Substitutions in an antibody Fv against a ribosome-associated protein

The target was a ribosome-associated protein from Betaproteobacteria.

Target sequence: MSIVIEVRGDHIQLDQALKTTGLCHSGGFAHAEIEAGRVEVDGSVELRKRAKLRPGQRIAYGGETIELVAPKAS

Starting Fv, numbered sequentially along each chain: VH: QVQLVQSGAEVKKPGSSVKVSCKASGGSGKYDIASWVRQAPGQGLEYLGWIVINFGAYKYNEKFKGRVTITADKSTSTAYMELSSLRSEDTAVYYCARSFSDDYYYFEFEYWGQGTMVTVSS VL: DVVMTQSPLSLPVTLGQPASISCRSSQSLVGYDGDNLLYWFQQRPGQSPRRLIYKASNRASGVPDRFSGSGSGTDFTLKISRVEAEDVGVYYCMQSVRTPFTFGQGTKLEIK

Predicted complex (target, then binder):
Amino acid sequence: MSIVIEVRGDHIQLDQALKTTGLCHSGGFAHAEIEAGRVEVDGSVELRKRAKLRPGQRIAYGGETIELVAPKAS
Amino acid sequence: QVQLVQSGAEVKKPGSSVKVSCKASGGSGKYDIASWVRQAPGQGLEYLGWIVINFGAYKYNEKFKGRVTITADKSTSTAYMELSSLRSEDTAVYYCARSFSDDYYYFEFEYWGQGTMVTVSS
Amino acid sequence: DVVMTQSPLSLPVTLGQPASISCRSSQSLVGYDGDNLLYWFQQRPGQSPRRLIYKASNRASGVPDRFSGSGSGTDFTLKISRVEAEDVGVYYCMQSVRTPFTFGQGTKLEIK
Repeated sequence: MSIVIEVRGDHIQLDQALKTTGLCHSGGFAHAEIEAGRVEVDGSVELRKRAKLRPGQRIAYGGETIELVAPKAS
Repeated sequence: QVQLVQSGAEVKKPGSSVKVSCKASGGSGKYDIASWVRQAPGQGLEYLGWIVINFGAYKYNEKFKGRVTITADKSTSTAYMELSSLRSEDTAVYYCARSFSDDYYYFEFEYWGQGTMVTVSS
Repeated sequence: DVVMTQSPLSLPVTLGQPASISCRSSQSLVGYDGDNLLYWFQQRPGQSPRRLIYKASNRASGVPDRFSGSGSGTDFTLKISRVEAEDVGVYYCMQSVRTPFTFGQGTKLEIK
């Protein structure tokens, strides 16, 4: 099953998403992995370290999938 | 000193739901992580899922197929686990495990609550 | 799911003698930064689990020197150099490299 992030503002940056889920232990590590082409967004390699991602998008990295969703009511 | 206090024991009927709380005091950090683990009588430990309270990131063990919901209240540093459609095999002690970090985290299972006994019987 | 297999499942030990518990995983536990994401917990009778060892070989705060962890990849060992009465309980290994996080079956240590 996918990891889920509730996006609490307009967006979450790709490097932040990798860090907040524990898939990358630091921002610097996340940047290196993104720049190496190891991260996909919606099925395509994403090289922009701070790409703005929104509910409905998916991130694939390291055999895991992150689903971005709107915050739950209440 | 980090202290974890879980809500009290519950006796439930099959088909009902239970919500267990886990409040932390003394912990601080950018990453406040709660994990839930259960232990049926005389059995080993079983992982239920995790939440990063500060950022609303979570993942559940697929075994529970939507019966488990893990939530949190950031303002009180309290994590919750709700298990629905209870069955007799859900009788167990439910533990929370917490960790706190400023820079990065692994799921460290650093501090454990006292456990909450949930008994499901008809 | 990553399968964690402990050996032995029952471990009677004479006070003051060494004890050794094996944990074997179905997949490598080496994480993205090279750490072995393998943990050891102790559960004394009637108590919550307590972390003993993190990342294969690091003793948690307050854990006596007689406990040590070793191993890498798929093979790990918890050792107690001299068993004391307070060491009675069940010992679990756990992996955090891949969700769902999984535990070994437990090893019950008893004084004999």

All structures here came from modelling, and every effect on binding was predicted from those models rather than measured.

The first round tried VH F55Y in CDR-H2, which was predicted to impair binding. The phenylalanine had rested against T20, in a helix of the target, whereas the tyrosine variant could not be placed on the target with confidence. Tyrosine differs only by a hydroxyl, so one possibility is that this spot had no room or no partner for a polar tip. The starting Fv remained the working design.

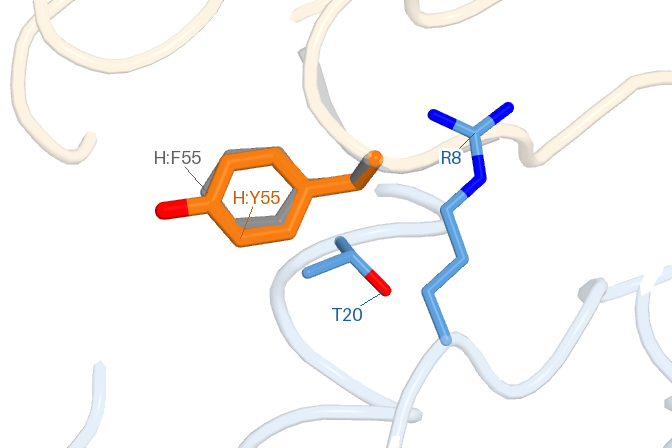
VH F55Y near target R8 and T20, with the old side chain in gray, the new one in orange and target residues in blue. Here and below, any dashes link polar atoms that lie close in one sampled model; some don't hold up in repeat predictions, and the text doesn't count them.

Round two put VH K30D into CDR-H1, and this too was predicted to impair binding. The lysine had sat close to target K19, so on paper an aspartate would turn a repulsion into an attraction. No reliable binding arrangement emerged for the variant, however, leaving no new contacts to explain the result. VH K30 stayed.

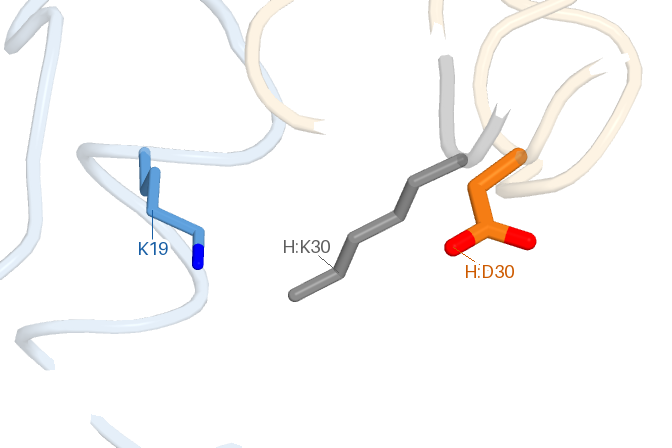
VH K30D shown with target K19.

In round three, VH Y104D in CDR-H3 was predicted to improve binding. The tyrosine had leaned on target H25, and the aspartate touched both H25 and its loop neighbor S26. A short, acidic side chain may suit a polar histidine and serine patch better than a bulky ring does, although no hydrogen bond or salt bridge appeared there. VH D104 became part of the working design.

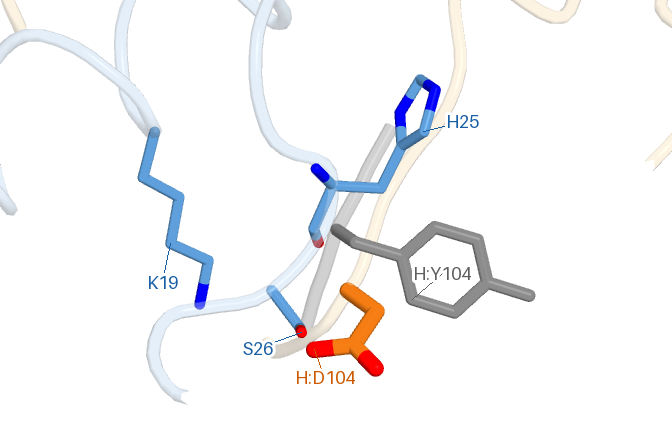
VH Y104D with target K19, H25 and S26.

Round four moved to CDR-L3 with VL T99S, which was predicted to leave binding about the same. The threonine had formed a hydrogen bond with target E64, while the serine only grazed that residue. Elsewhere, VH K59 gained a hydrogen bond to the backbone of target M1, and VH F107 came against target T21. The loss and the gains may have cancelled out, and the substitution was not kept.

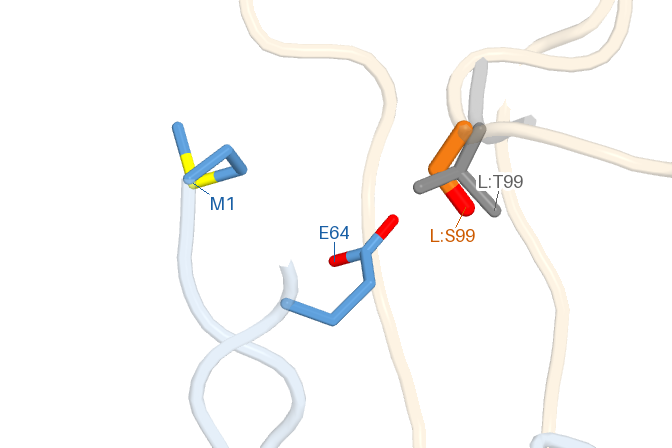
VL T99S beside target M1 and E64.

VH Y105D, in CDR-H3, came in round five and was predicted to impair binding severely. In the working design, this tyrosine lay against target K19 and G22 and hydrogen bonded to the backbone of K19, T20 and G22, while its own main chain paired with that of target H25. The aspartate variant gave no trustworthy complex. The site is where a target helix runs out into a loop, and such helix ends usually expose carbonyl oxygens, which would plausibly repel a carboxylate. The working design was unchanged.

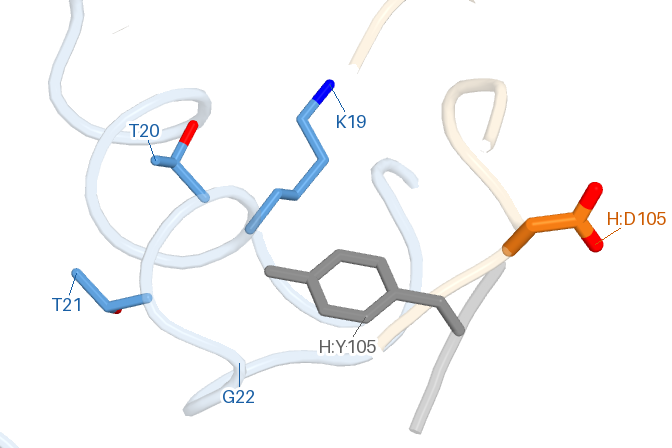
VH Y105D with target K19, T20, T21 and G22.

Round six tried VH Y105F at the same position, and it was predicted to improve binding greatly. Without the hydroxyl, the side chain's hydrogen bonds to the target backbone disappeared. The ring now sat against target T21 and G22, and the main-chain bond with target H25 survived. The gain came even though VH K59 lost contact with target S2 and VH D104 with target S26. A reasonable inference is that the ring fitted the helix end better once there was no hydroxyl to accommodate. Hydrogen bonds at an interface replace bonds to water, so they are not automatically a net benefit. VH F105 was carried forward along with D104.

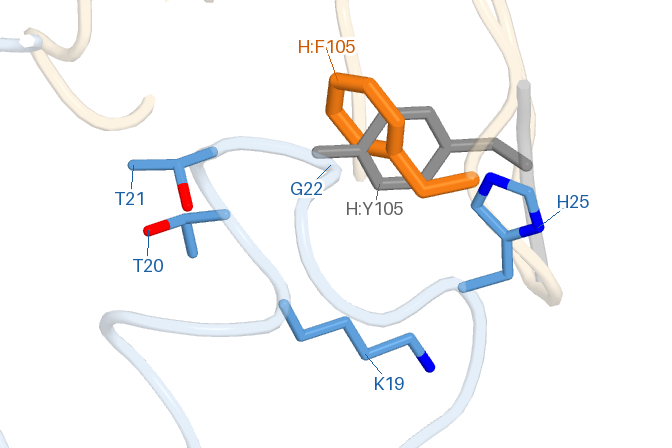
VH Y105F among target K19, T20, T21, G22 and H25.

Round seven made VH Y58M in CDR-H2, a substitution predicted to impair binding sharply. The tyrosine had lain across V4 and E6 on a target strand, with its backbone hydrogen bonded to that of V4. Methionine preserved the backbone bond and the E6 contact but no longer covered V4. A hydrogen bond gained between VH K59 and the backbone of target M1 did not make up the difference. A broad, rigid ring probably spans this strand surface better than a flexible chain can, and VH Y58 was retained.

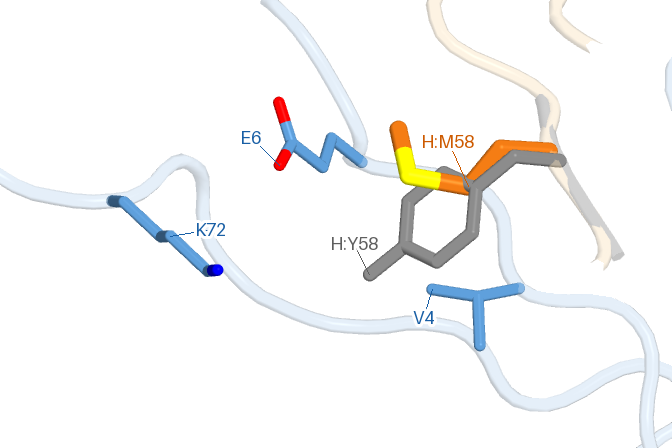
VH Y58M with target V4, E6 and K72.

For round eight the substitution was VH D103T in CDR-H3, and it was predicted to impair binding. Both residues made the same hydrogen bond from their backbone to target K19, so the contacts did not explain the difference. Losing a negative charge in the neighborhood of that lysine, or changing the loop's preferred shape, could have mattered. The aspartate stayed.

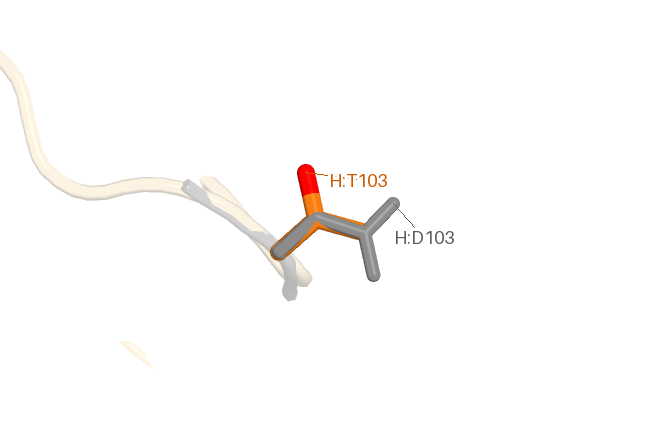
Close-up of VH D103T, with no target residue near enough to be drawn.

VH A57P followed in round nine and was predicted to impair binding heavily. This CDR-H2 alanine had only brushed target V4, I5, T20 and T21, and with proline the complex could not be modelled confidently. Its neighbors suggest a reason: VH G56 and Y58 paired through their backbones with target E6 and V4, much as adjacent strands do in a sheet. Proline restricts backbone angles and could have distorted that pairing. It was discarded.

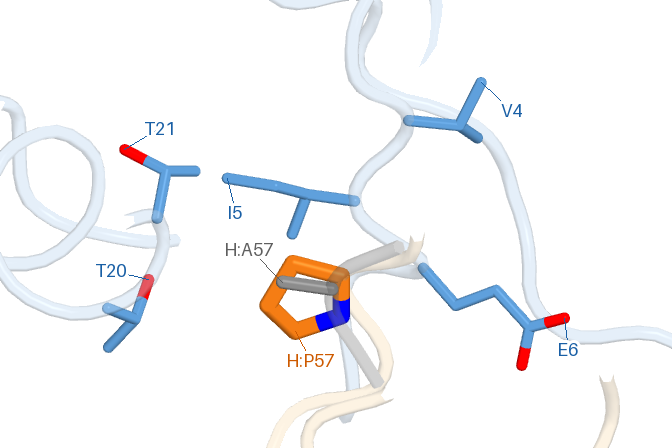
VH A57P with target V4, I5, E6, T20 and T21.

Round ten tested VH F105Q, with essentially no change in predicted binding. Glutamine gave up the ring's contacts with target T21 and G22 but kept the main-chain pairing with H25. It also lay against target K19, hydrogen bonded to the backbone of T20, and added a bond from its own backbone to H25. An aromatic ring therefore seemed dispensable here, perhaps because a neutral, flexible amide can donate a hydrogen bond to the helix end, as aspartate cannot. The working design kept VH F105.

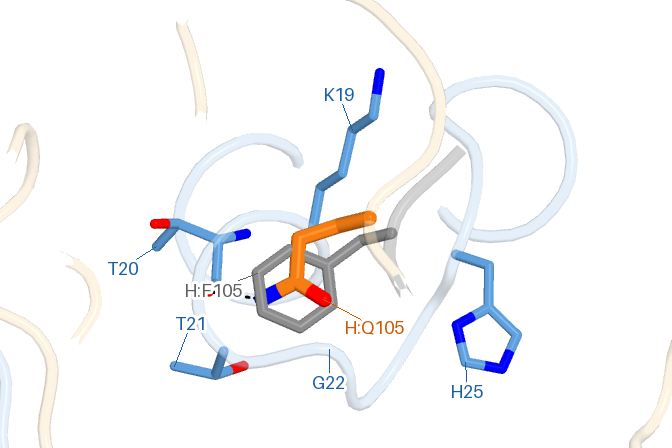
VH F105Q alongside target K19, T20, T21, G22 and H25.

In round eleven, VL Y32F in CDR-L1 was predicted to be roughly neutral for binding. Either ring rested against F29 in a target helix, which suggests that the aromatic contact had little need of the hydroxyl. The tyrosine was left in place.

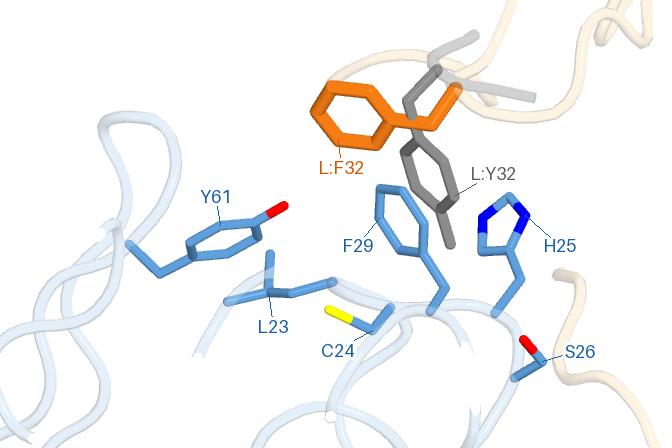
VL Y32F with target L23, C24, H25, S26, F29 and Y61.

Round twelve introduced VH G56F in CDR-H2, which was predicted to improve binding. Glycine had offered only a backbone hydrogen bond to the backbone of target E6. Phenylalanine kept it and laid its ring against R8, in a target loop just past the strand. Arginine's flat, positively charged end is generally a good partner for an aromatic face. In addition, VH Y58 gained a hydrogen bond to target E6, and VH K30 was no longer close to target K19, so the benefit may have extended beyond the new ring contact. VH F56 joined the working design.

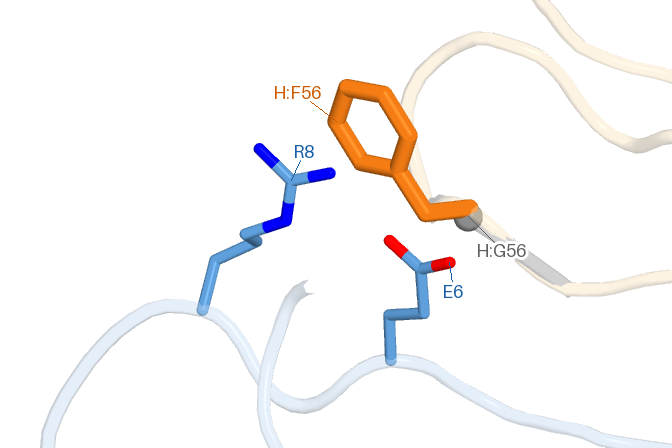
VH G56F next to target E6 and R8.

The substitution in round thirteen, VH Y106F in CDR-H3, was predicted to impair binding. Both rings contacted target H25, and the visible differences lay elsewhere: VH Y58 lost its hydrogen bond to target E6, and VH K30 was back near target K19. Removing the hydroxyl may have shifted how the Fv sat on the target, though the local contacts did not show how. VH Y106 was kept.

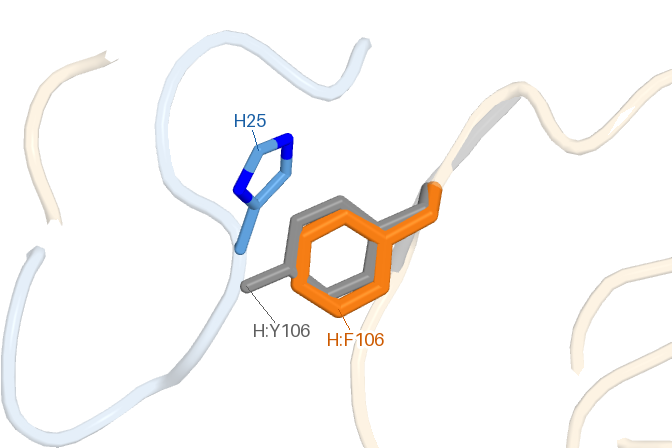
VH Y106F shown with target H25.

Round fourteen tried VH F56E, and the prediction was that it would impair binding. The backbone bond with target E6 persisted, but the contact with target R8 was gone. The glutamate formed no salt bridge with that arginine and ended up near the like charge of E6. Lost packing and added repulsion probably both contributed, and the phenylalanine stayed.

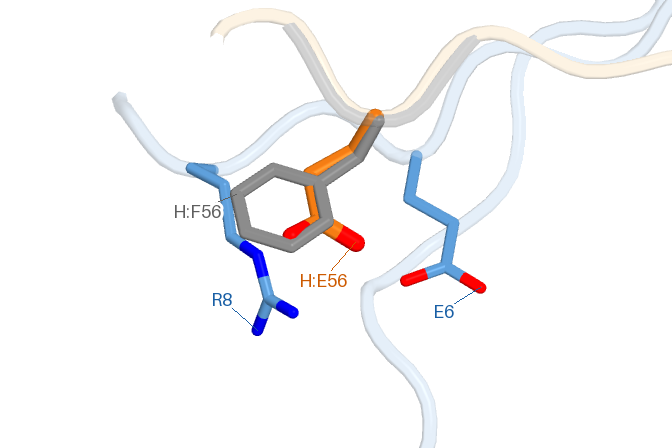
VH F56E with target E6 and R8.

In round fifteen, VH V52A in CDR-H2 was predicted to impair binding. Valine and alanine each made only glancing contact with target T20, but the surroundings changed. VH Y31 came away from target T20, VH Y58 lost its hydrogen bond to target E6, VH F105 lost its main-chain pairing with target H25, and VH K30 again approached target K19. The valine may therefore have been a support that held other residues in position. It was retained.

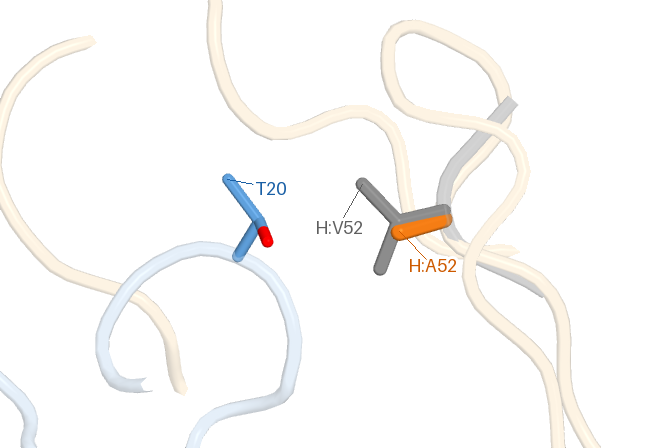
VH V52A beside target T20.

Round sixteen made VH F105Y, restoring the starting residue, and this was predicted to impair binding. In the working design, phenylalanine covered target T20, T21 and G22 and used its backbone to hydrogen bond with H25. Tyrosine regained the bonds to the backbone of target K19, T20 and G22, but its ring rested only on G22 and the bonds to H25 were lost. As in round six, satisfying the hydroxyl seemed to come at the expense of a better fit. The reversion was not adopted.

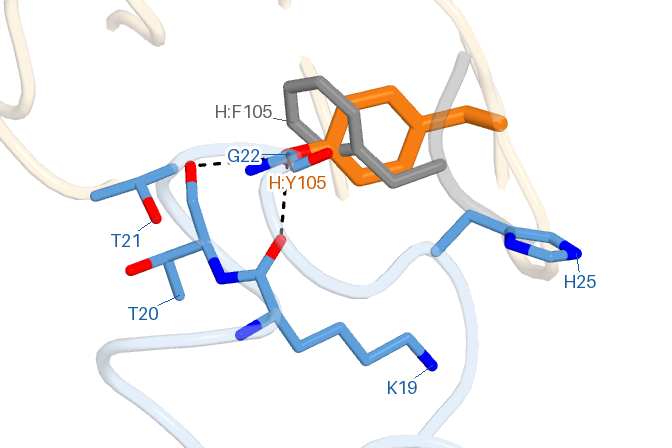
VH F105Y with target K19, T20, T21, G22 and H25.

The best design overall was the working design reached in round twelve, carrying VH G56F, Y104D and Y105F with VL unchanged. Together these substitutions were predicted to improve binding greatly over the start, and the interface was modelled with confidence.

Its sequence: VH: QVQLVQSGAEVKKPGSSVKVSCKASGGSGKYDIASWVRQAPGQGLEYLGWIVINFFAYKYNEKFKGRVTITADKSTSTAYMELSSLRSEDTAVYYCARSFSDDDFYFEFEYWGQGTMVTVSS VL: DVVMTQSPLSLPVTLGQPASISCRSSQSLVGYDGDNLLYWFQQRPGQSPRRLIYKASNRASGVPDRFSGSGSGTDFTLKISRVEAEDVGVYYCMQSVRTPFTFGQGTKLEIK

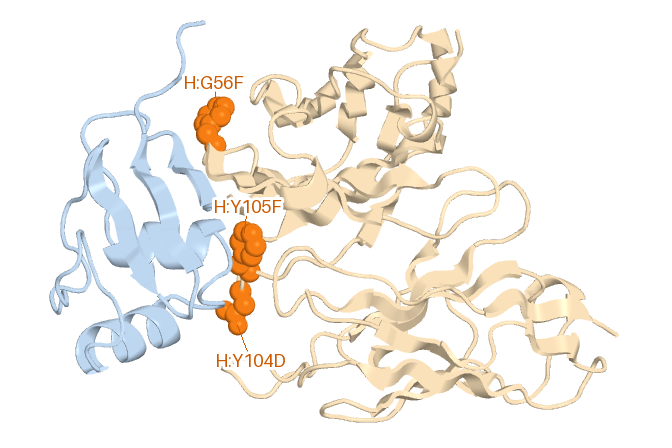
The whole final complex, with the target in pale blue, the binder in pale orange and the side chains that differ from the start as orange spheres.

The predictions favored a binder that held the target's N-terminal strand with CDR-H2. The backbones of VH 56 and 58 paired with target E6 and V4, and aromatic side chains did best at both positions, with phenylalanine reaching target R8 and tyrosine covering V4 and E6. Around them, the preferred residues were alanine at VH 57, valine at VH 52 and phenylalanine at VH 55, against target T20. The final model also had VH Y31 on target K19 and T20, VH W50 on target I3 and T21, and VH K59 in a salt bridge with target E64, though those positions were never varied.

At the helix end and loop from target K19 to S26, the predictions favored a neutral residue at VH 105 whose backbone could pair with target H25, with phenylalanine and glutamine doing about equally well. They preferred aspartate at VH 103 and 104 and tyrosine at VH 106, and accepted either tyrosine or phenylalanine at VL 32 against target F29. They weighed most heavily against proline at VH 57, methionine at VH 58 and aspartate at VH 105. They also disfavored tyrosine at VH 55 or 105 and an acidic residue at VH 30 or 56, even though each of those last two positions had a positive target residue nearby.